# Side-chain review of a minibinder against an OmpA-like domain

Target, from a bacterial OmpA-like domain-containing protein: MALYLNFDPDKATLRPDAQPVLAEVQKLLADSPDLRLAVQGHTDNTSTPAHNQQLSEARAQAVVAALAQAGIAASRLQAAGFGQTKPLAENTTEAGKAKNRRVELVKL

Starting 74-residue minibinder: SEEEYDRRLREAIRRAGDSIRNMFRRQGKSGVSRRDFRRLKRRILKKFRKEFGEEIAERVEQFFDFIESLYFDN

Predicted complex (target, then binder):
Amino acid sequence: MALYLNFDPDKATLRPDAQPVLAEVQKLLADSPDLRLAVQGHTDNTSTPAHNQQLSEARAQAVVAALAQAGIAASRLQAAGFGQTKPLAENTTEAGKAKNRRVELVKL
Amino acid sequence: SEEEYDRRLREAIRRAGDSIRNMFRRQGKSGVSRRDFRRLKRRILKKFRKEFGEEIAERVEQFFDFIESLYFDN
């Protein structure tokens, strides 16, 4: 089961609505020191695979940086980018593309 | 407005997290079953759909489901 944080097109900067979710994730990680998370970046299909791989990696790193600034050791977070290769929704509509522009937080 | 949405989302997510932590504090983590957790989730979502609307309630539901997986899945 994953938690999703969404991004604007071609951006790796966190949206304001990510802040309250990450604040609660930080509290969870602080309360349960054995928990580790995968931080998995994804894109829609509107650019090249190489660009989208890089963008997805940058998205994952932005989330890791936010949690590290909140005091969570980076060793508890495993970042990876998957580019456009793992769509959550169809890329044929803007609504589907918006869902695909995301980072997933997944239990390790 | 976007600012209003962000403010309401922040409140909803904080209250959901507080409710989960209060339940674990009251009953102990080992004393809370998956059924107890799902009962809390349903009660909060019913209330939050009325208070915050469906879009924010869906965000809160994703949060509950994630927490459930962390505590009750291996």

The site combined a helical stretch of the target, from P16 to D31, with strand residues including L3, Y4, L105 and K107. It offered nonpolar surface at L3, P20, V21, L28 and L105, and charges at D17, E24 and K27. The binder met it mainly through helices 1 and 3.

All structures and binding outcomes here were computed rather than measured. Each variant was compared with its parent, the best design up to that point.

## L70K

The L70K variant was predicted to engage the target far less strongly than the parent did. Binder L70, in helix 3, had rested against target L28 and K107, with a backbone hydrogen bond to K107. The variant could not be placed reliably, so its contacts are unknown. A positive charge was probably unwelcome between a leucine and another lysine. L70 stayed.

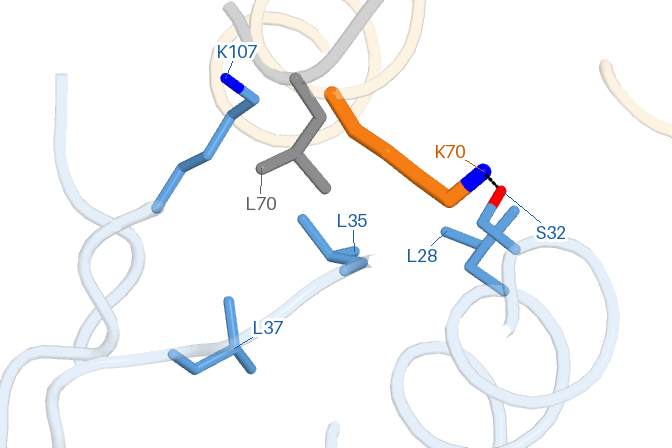
L70K is shown with the old side chain gray, the new one orange, and target L28, S32, L35, L37 and K107 blue. In every panel, a dashed line is a polar contact in that particular model; the text goes by what most predictions agree on, which may be fewer bonds.

## R10V

R10V seemed to hurt predicted binding. In binder helix 1, arginine had hydrogen-bonded to target Q19 and lain against P20. Valine kept only the proline contact, suggesting that the long polar side chain had been useful here. R10 was retained.

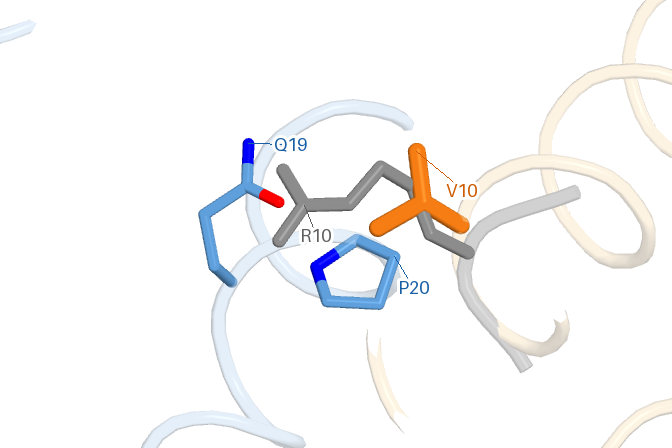
R10V is shown beside target Q19 and P20.

## I13L

The I13L mutant looked like an improvement in the predictions and became the parent. Isoleucine in binder helix 1 had touched target P20, V21 and E24, whereas leucine touched only P20 and V21. With no new partner to explain the gain, one possibility is that leucine's shape fitted this nonpolar patch better.

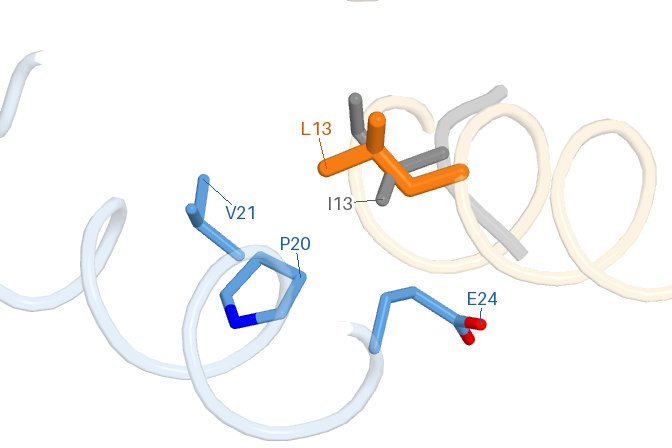
I13L is shown with target P20, V21 and E24.

## F63L

F63L yielded a binder expected to grip the target more firmly than the parent, and it was carried forward. Both side chains met target E24 from helix 3, but nearby binder F66 now also reached target L28. The smaller leucine may have given that ring room to settle.

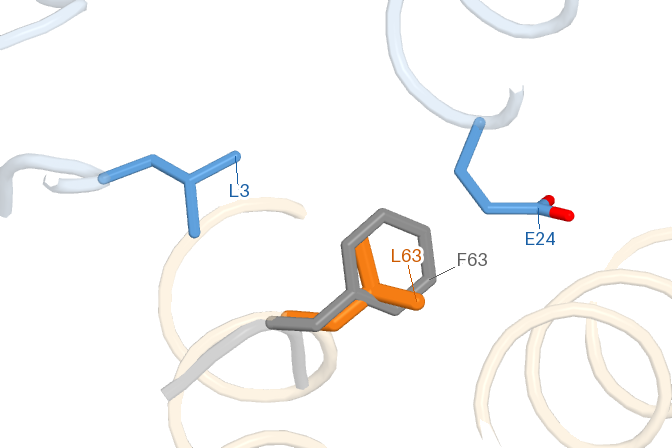
F63L appears with target L3 and E24.

## S33T

S33T left predicted binding about as it was. Neither serine nor threonine made lasting target contact from this binder loop, so the extra methyl group presumably had little to act on. The parent was unchanged.

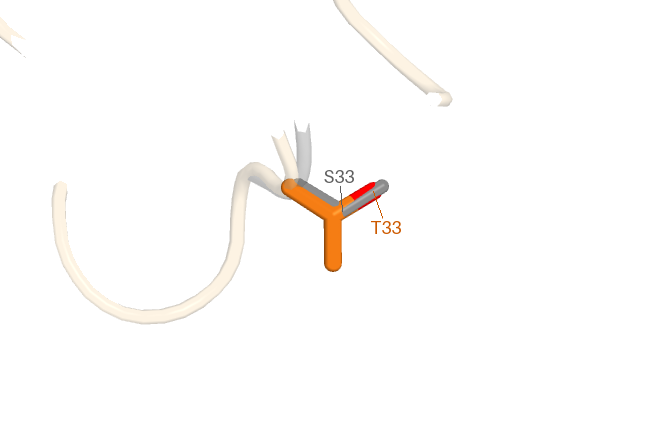
S33T is shown with no target residue close enough to draw.

## D6H

Predicted affinity for the D6H variant stayed about the same. Aspartate in binder helix 1 had only grazed target P16 and D17, while histidine sat against both. Closer contact and removal of a negative charge near D17 were apparently not enough, and histidine was not adopted.

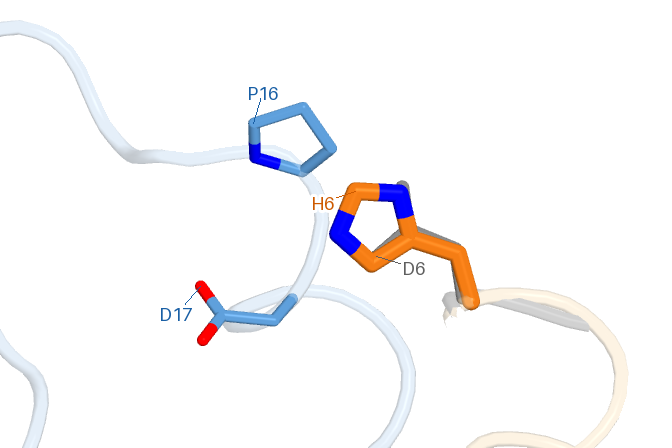
D6H is drawn beside target P16 and D17.

## D65Y

The D65Y variant was modelled as engaging the target less strongly than the parent did. Both residues contacted target M1 from binder helix 3, but binder F66 lost its contact with target A2. The bulky ring found no new partner and may have disturbed its neighbour. D65 stayed.

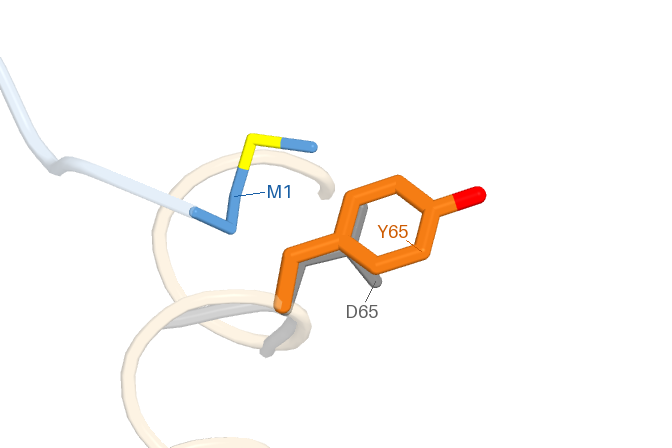
D65Y is shown next to target M1.

## F66V

F66V seemed to hurt predicted binding severely and was dropped. From binder helix 3, phenylalanine had spanned target A2, L3, L28 and L105, while valine reached only L3. It was probably too short to cover the nonpolar surface between the target's helix and strands.

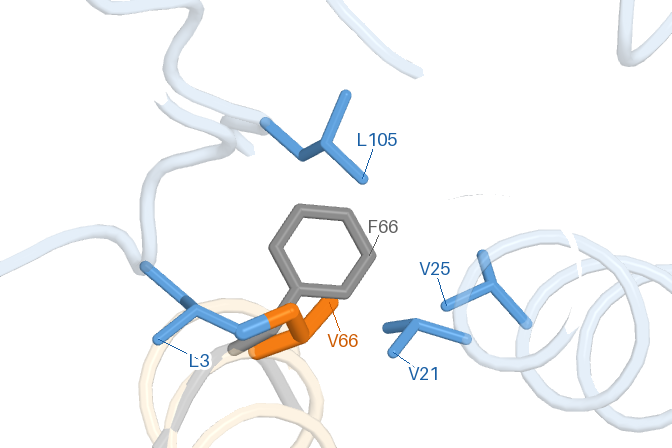
F66V is shown with target L3, V21, V25 and L105, with the old binder laid onto the new pose.

## R21Y

The R21Y mutant looked like a large step backward in the predictions. Arginine in binder helix 1 had formed a salt bridge with target E24 while lying against the like-charged K27. Tyrosine held no persistent contact. New salt bridges from binder D18 to target K27 and binder K29 to target D31 did not compensate, suggesting that the E24 pairing mattered particularly. R21 stayed.

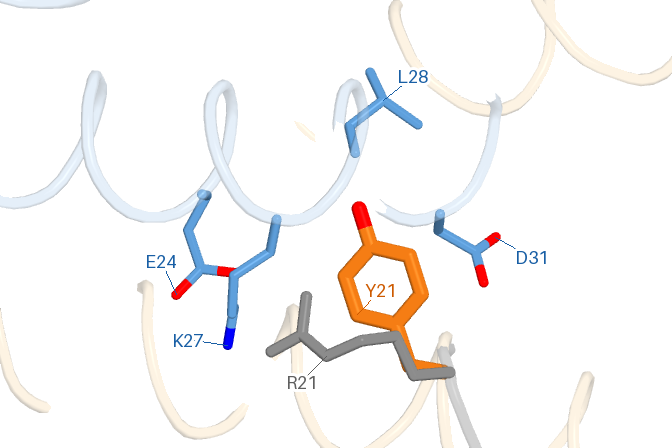
R21Y appears with target E24, K27, L28 and D31.

## D6V

D6V yielded a binder predicted to grip more firmly, and it joined I13L + F63L in the parent. Where aspartate had skimmed target P16 and D17, valine nestled against both and reached P20. Binder E2 also gained a salt bridge with target R15 and contact with P16. Since histidine had not helped, a compact nonpolar shape against the prolines probably mattered more than losing the charge alone.

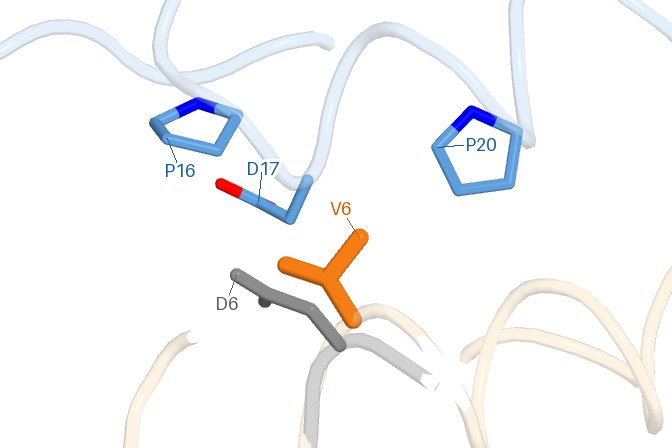
D6V is drawn with target P16, D17 and P20.

## Q27R

What Q27R did to predicted binding was weaken it greatly. Neither residue made steady target contact from binder helix 1. Elsewhere, binder E2, V6 and F66 lost their respective contacts with target R15, D17 and A2, while binder L63 gained target L3 and binder L70 gained target L28. The effect appeared indirect, and these shifts did not clearly explain its size. Q27 was kept.

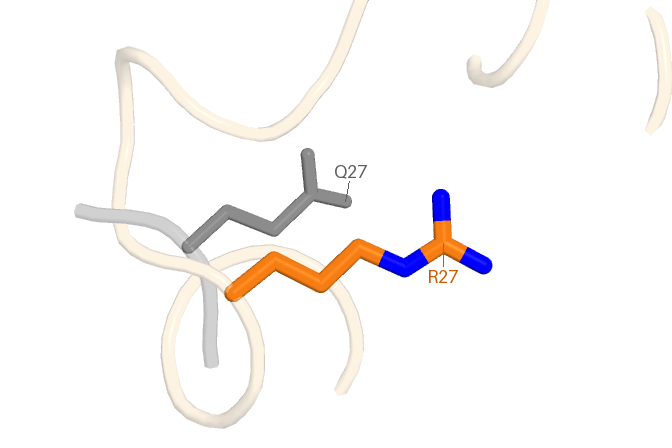
Q27R is shown with no target residue within drawing range.

## F66W

Predicted affinity for the F66W variant stayed roughly level. Tryptophan kept phenylalanine's partners, added target M1, V25 and L37, and hydrogen-bonded to the backbone of target L105. However, binder E2 lost its salt bridge with target R15, and binder I67 left target L28. Gains and losses may have cancelled, and F66 remained.

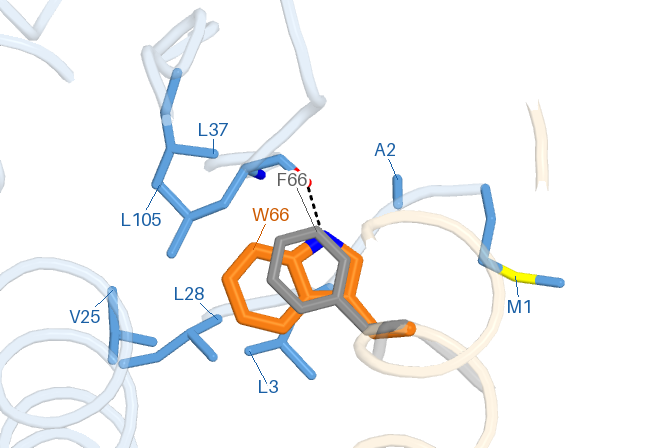
F66W is shown among target M1, A2, L3, V25, L28, L37 and L105.

## Q62E

The Q62E variant was predicted to engage the target about as strongly as the parent did. Glutamine in binder helix 3 had brushed target L3 and Y4. Glutamate brushed only L3, and binder L70 picked up target L28. This light contact apparently tolerated a charged residue of similar size, but the mutation was not carried forward.

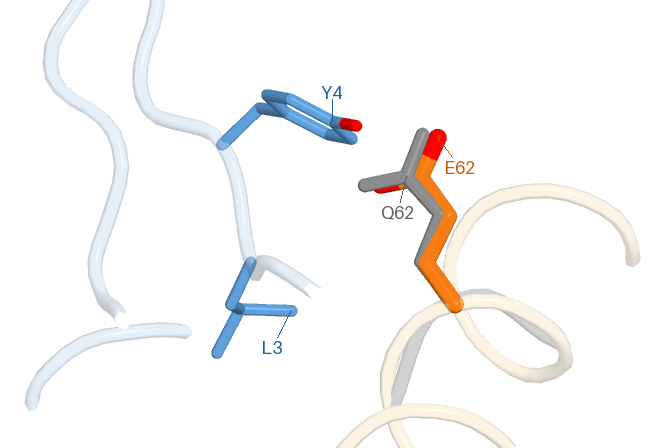
Q62E appears beside target L3 and Y4.

## N74D

N74D seemed neutral for predicted binding. The binder's last residue had no stable target contact as either asparagine or aspartate, which probably explains why the added charge mattered little. N74 stayed.

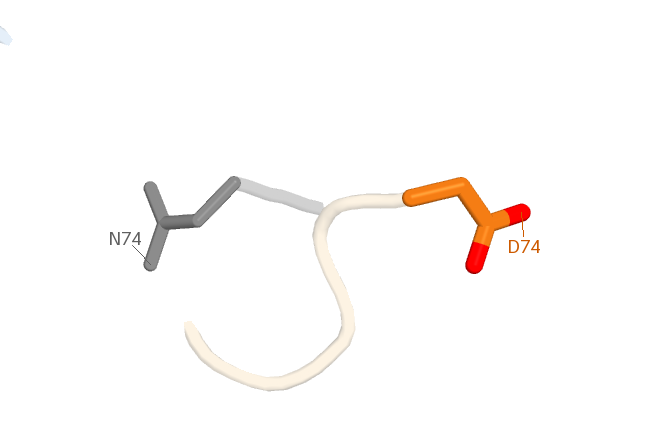
N74D is shown with the old binder laid onto the new pose and no target residue near enough to draw.

## Q62S

The Q62S mutant looked like a major setback in the predictions and was dropped. Serine sat more closely against target L3 and Y4 than glutamine had, and hydrogen-bonded to the Y4 backbone. Target R15 switched its salt bridge from binder E2 to E55, and target D17 traded binder V6 for I56. Binder L13 gained target E24, while binder R21 stopped resting on target K27. The short side chain may have drawn the binder into a less favorable overall fit.

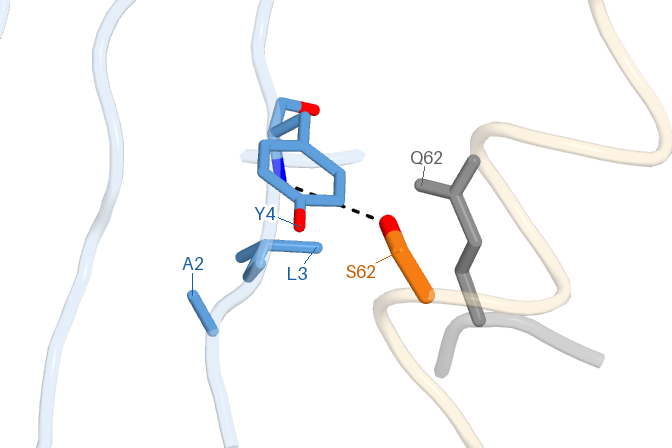
Q62S is drawn with target A2, L3 and Y4.

## R59M

R59M yielded a binder expected to grip less firmly than the parent. Arginine in binder helix 3 had formed a salt bridge with target D17, whereas methionine lay against target V21. Binder L13 gained target E24, and binder L63 gained target L3 and V21. However, binder E2 lost target R15 and P16, and binder V6 lost target D17. This loosening at the start of helix 1 may have outweighed the gains. R59 stayed.

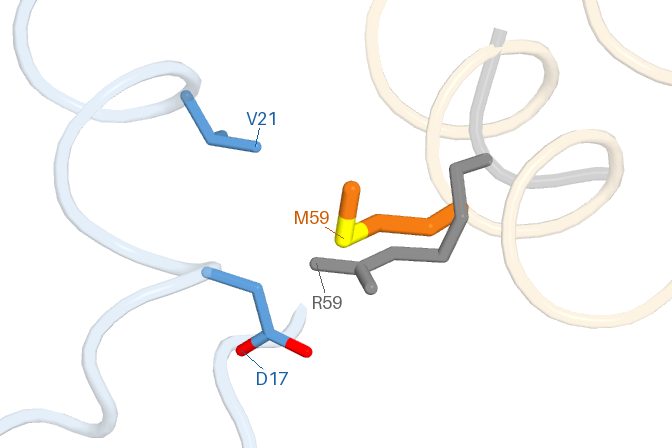
R59M is shown with target D17 and V21.

## R59Q

R59Q left predicted binding essentially as it was. Glutamine also gave up the salt bridge to target D17 and only grazed V21, while binder Y5 gained contact with target D17. The bridge therefore seemed dispensable, and its loss alone was unlikely to explain the methionine result. The parent was retained.

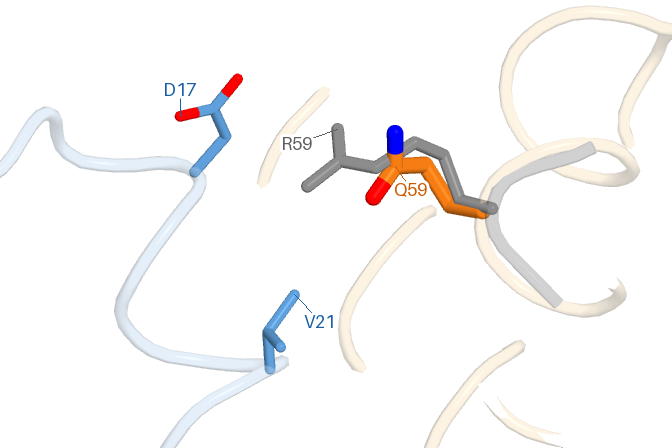
R59Q appears beside target D17 and V21.

## D6V + I13L + F63L

The best design overall carried D6V + I13L + F63L. It ranked far above the start in predicted binding, and its interface was modelled with confidence.

Final sequence: SEEEYVRRLREALRRAGDSIRNMFRRQGKSGVSRRDFRRLKRRILKKFRKEFGEEIAERVEQLFDFIESLYFDN

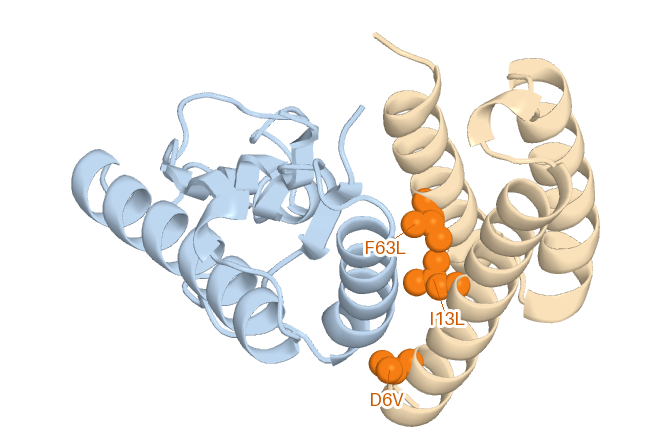
The whole final complex is shown with the target pale blue, the binder pale orange, and side chains that differ from the start as orange spheres.

On binder helix 1, the predictions favored aliphatic side chains along target P16, P20 and V21, with valine at position 6 and leucine at 13. They favored arginine at 21, paired with target E24. Arginine also outranked valine at 10, although its hydrogen bond to target Q19 was absent from the final model.

On binder helix 3, they favored leucine at 63 and 70, and a large aromatic at 66 to span target L3, L28 and L105. Long polar side chains suited binder positions 59 (arginine or glutamine) and 62 (glutamine or glutamate), while loop positions 33 and 74 tolerated conservative mutations.

The predictions argued most strongly against lysine at binder position 70, short side chains at 62 or 66, tyrosine at 21 and arginine at 27, even though that last position had no steady target contact. Tyrosine at 65 and methionine at 59 were also disfavored. Extra contacts at one position did not reliably improve predicted binding when others were lost across the interface.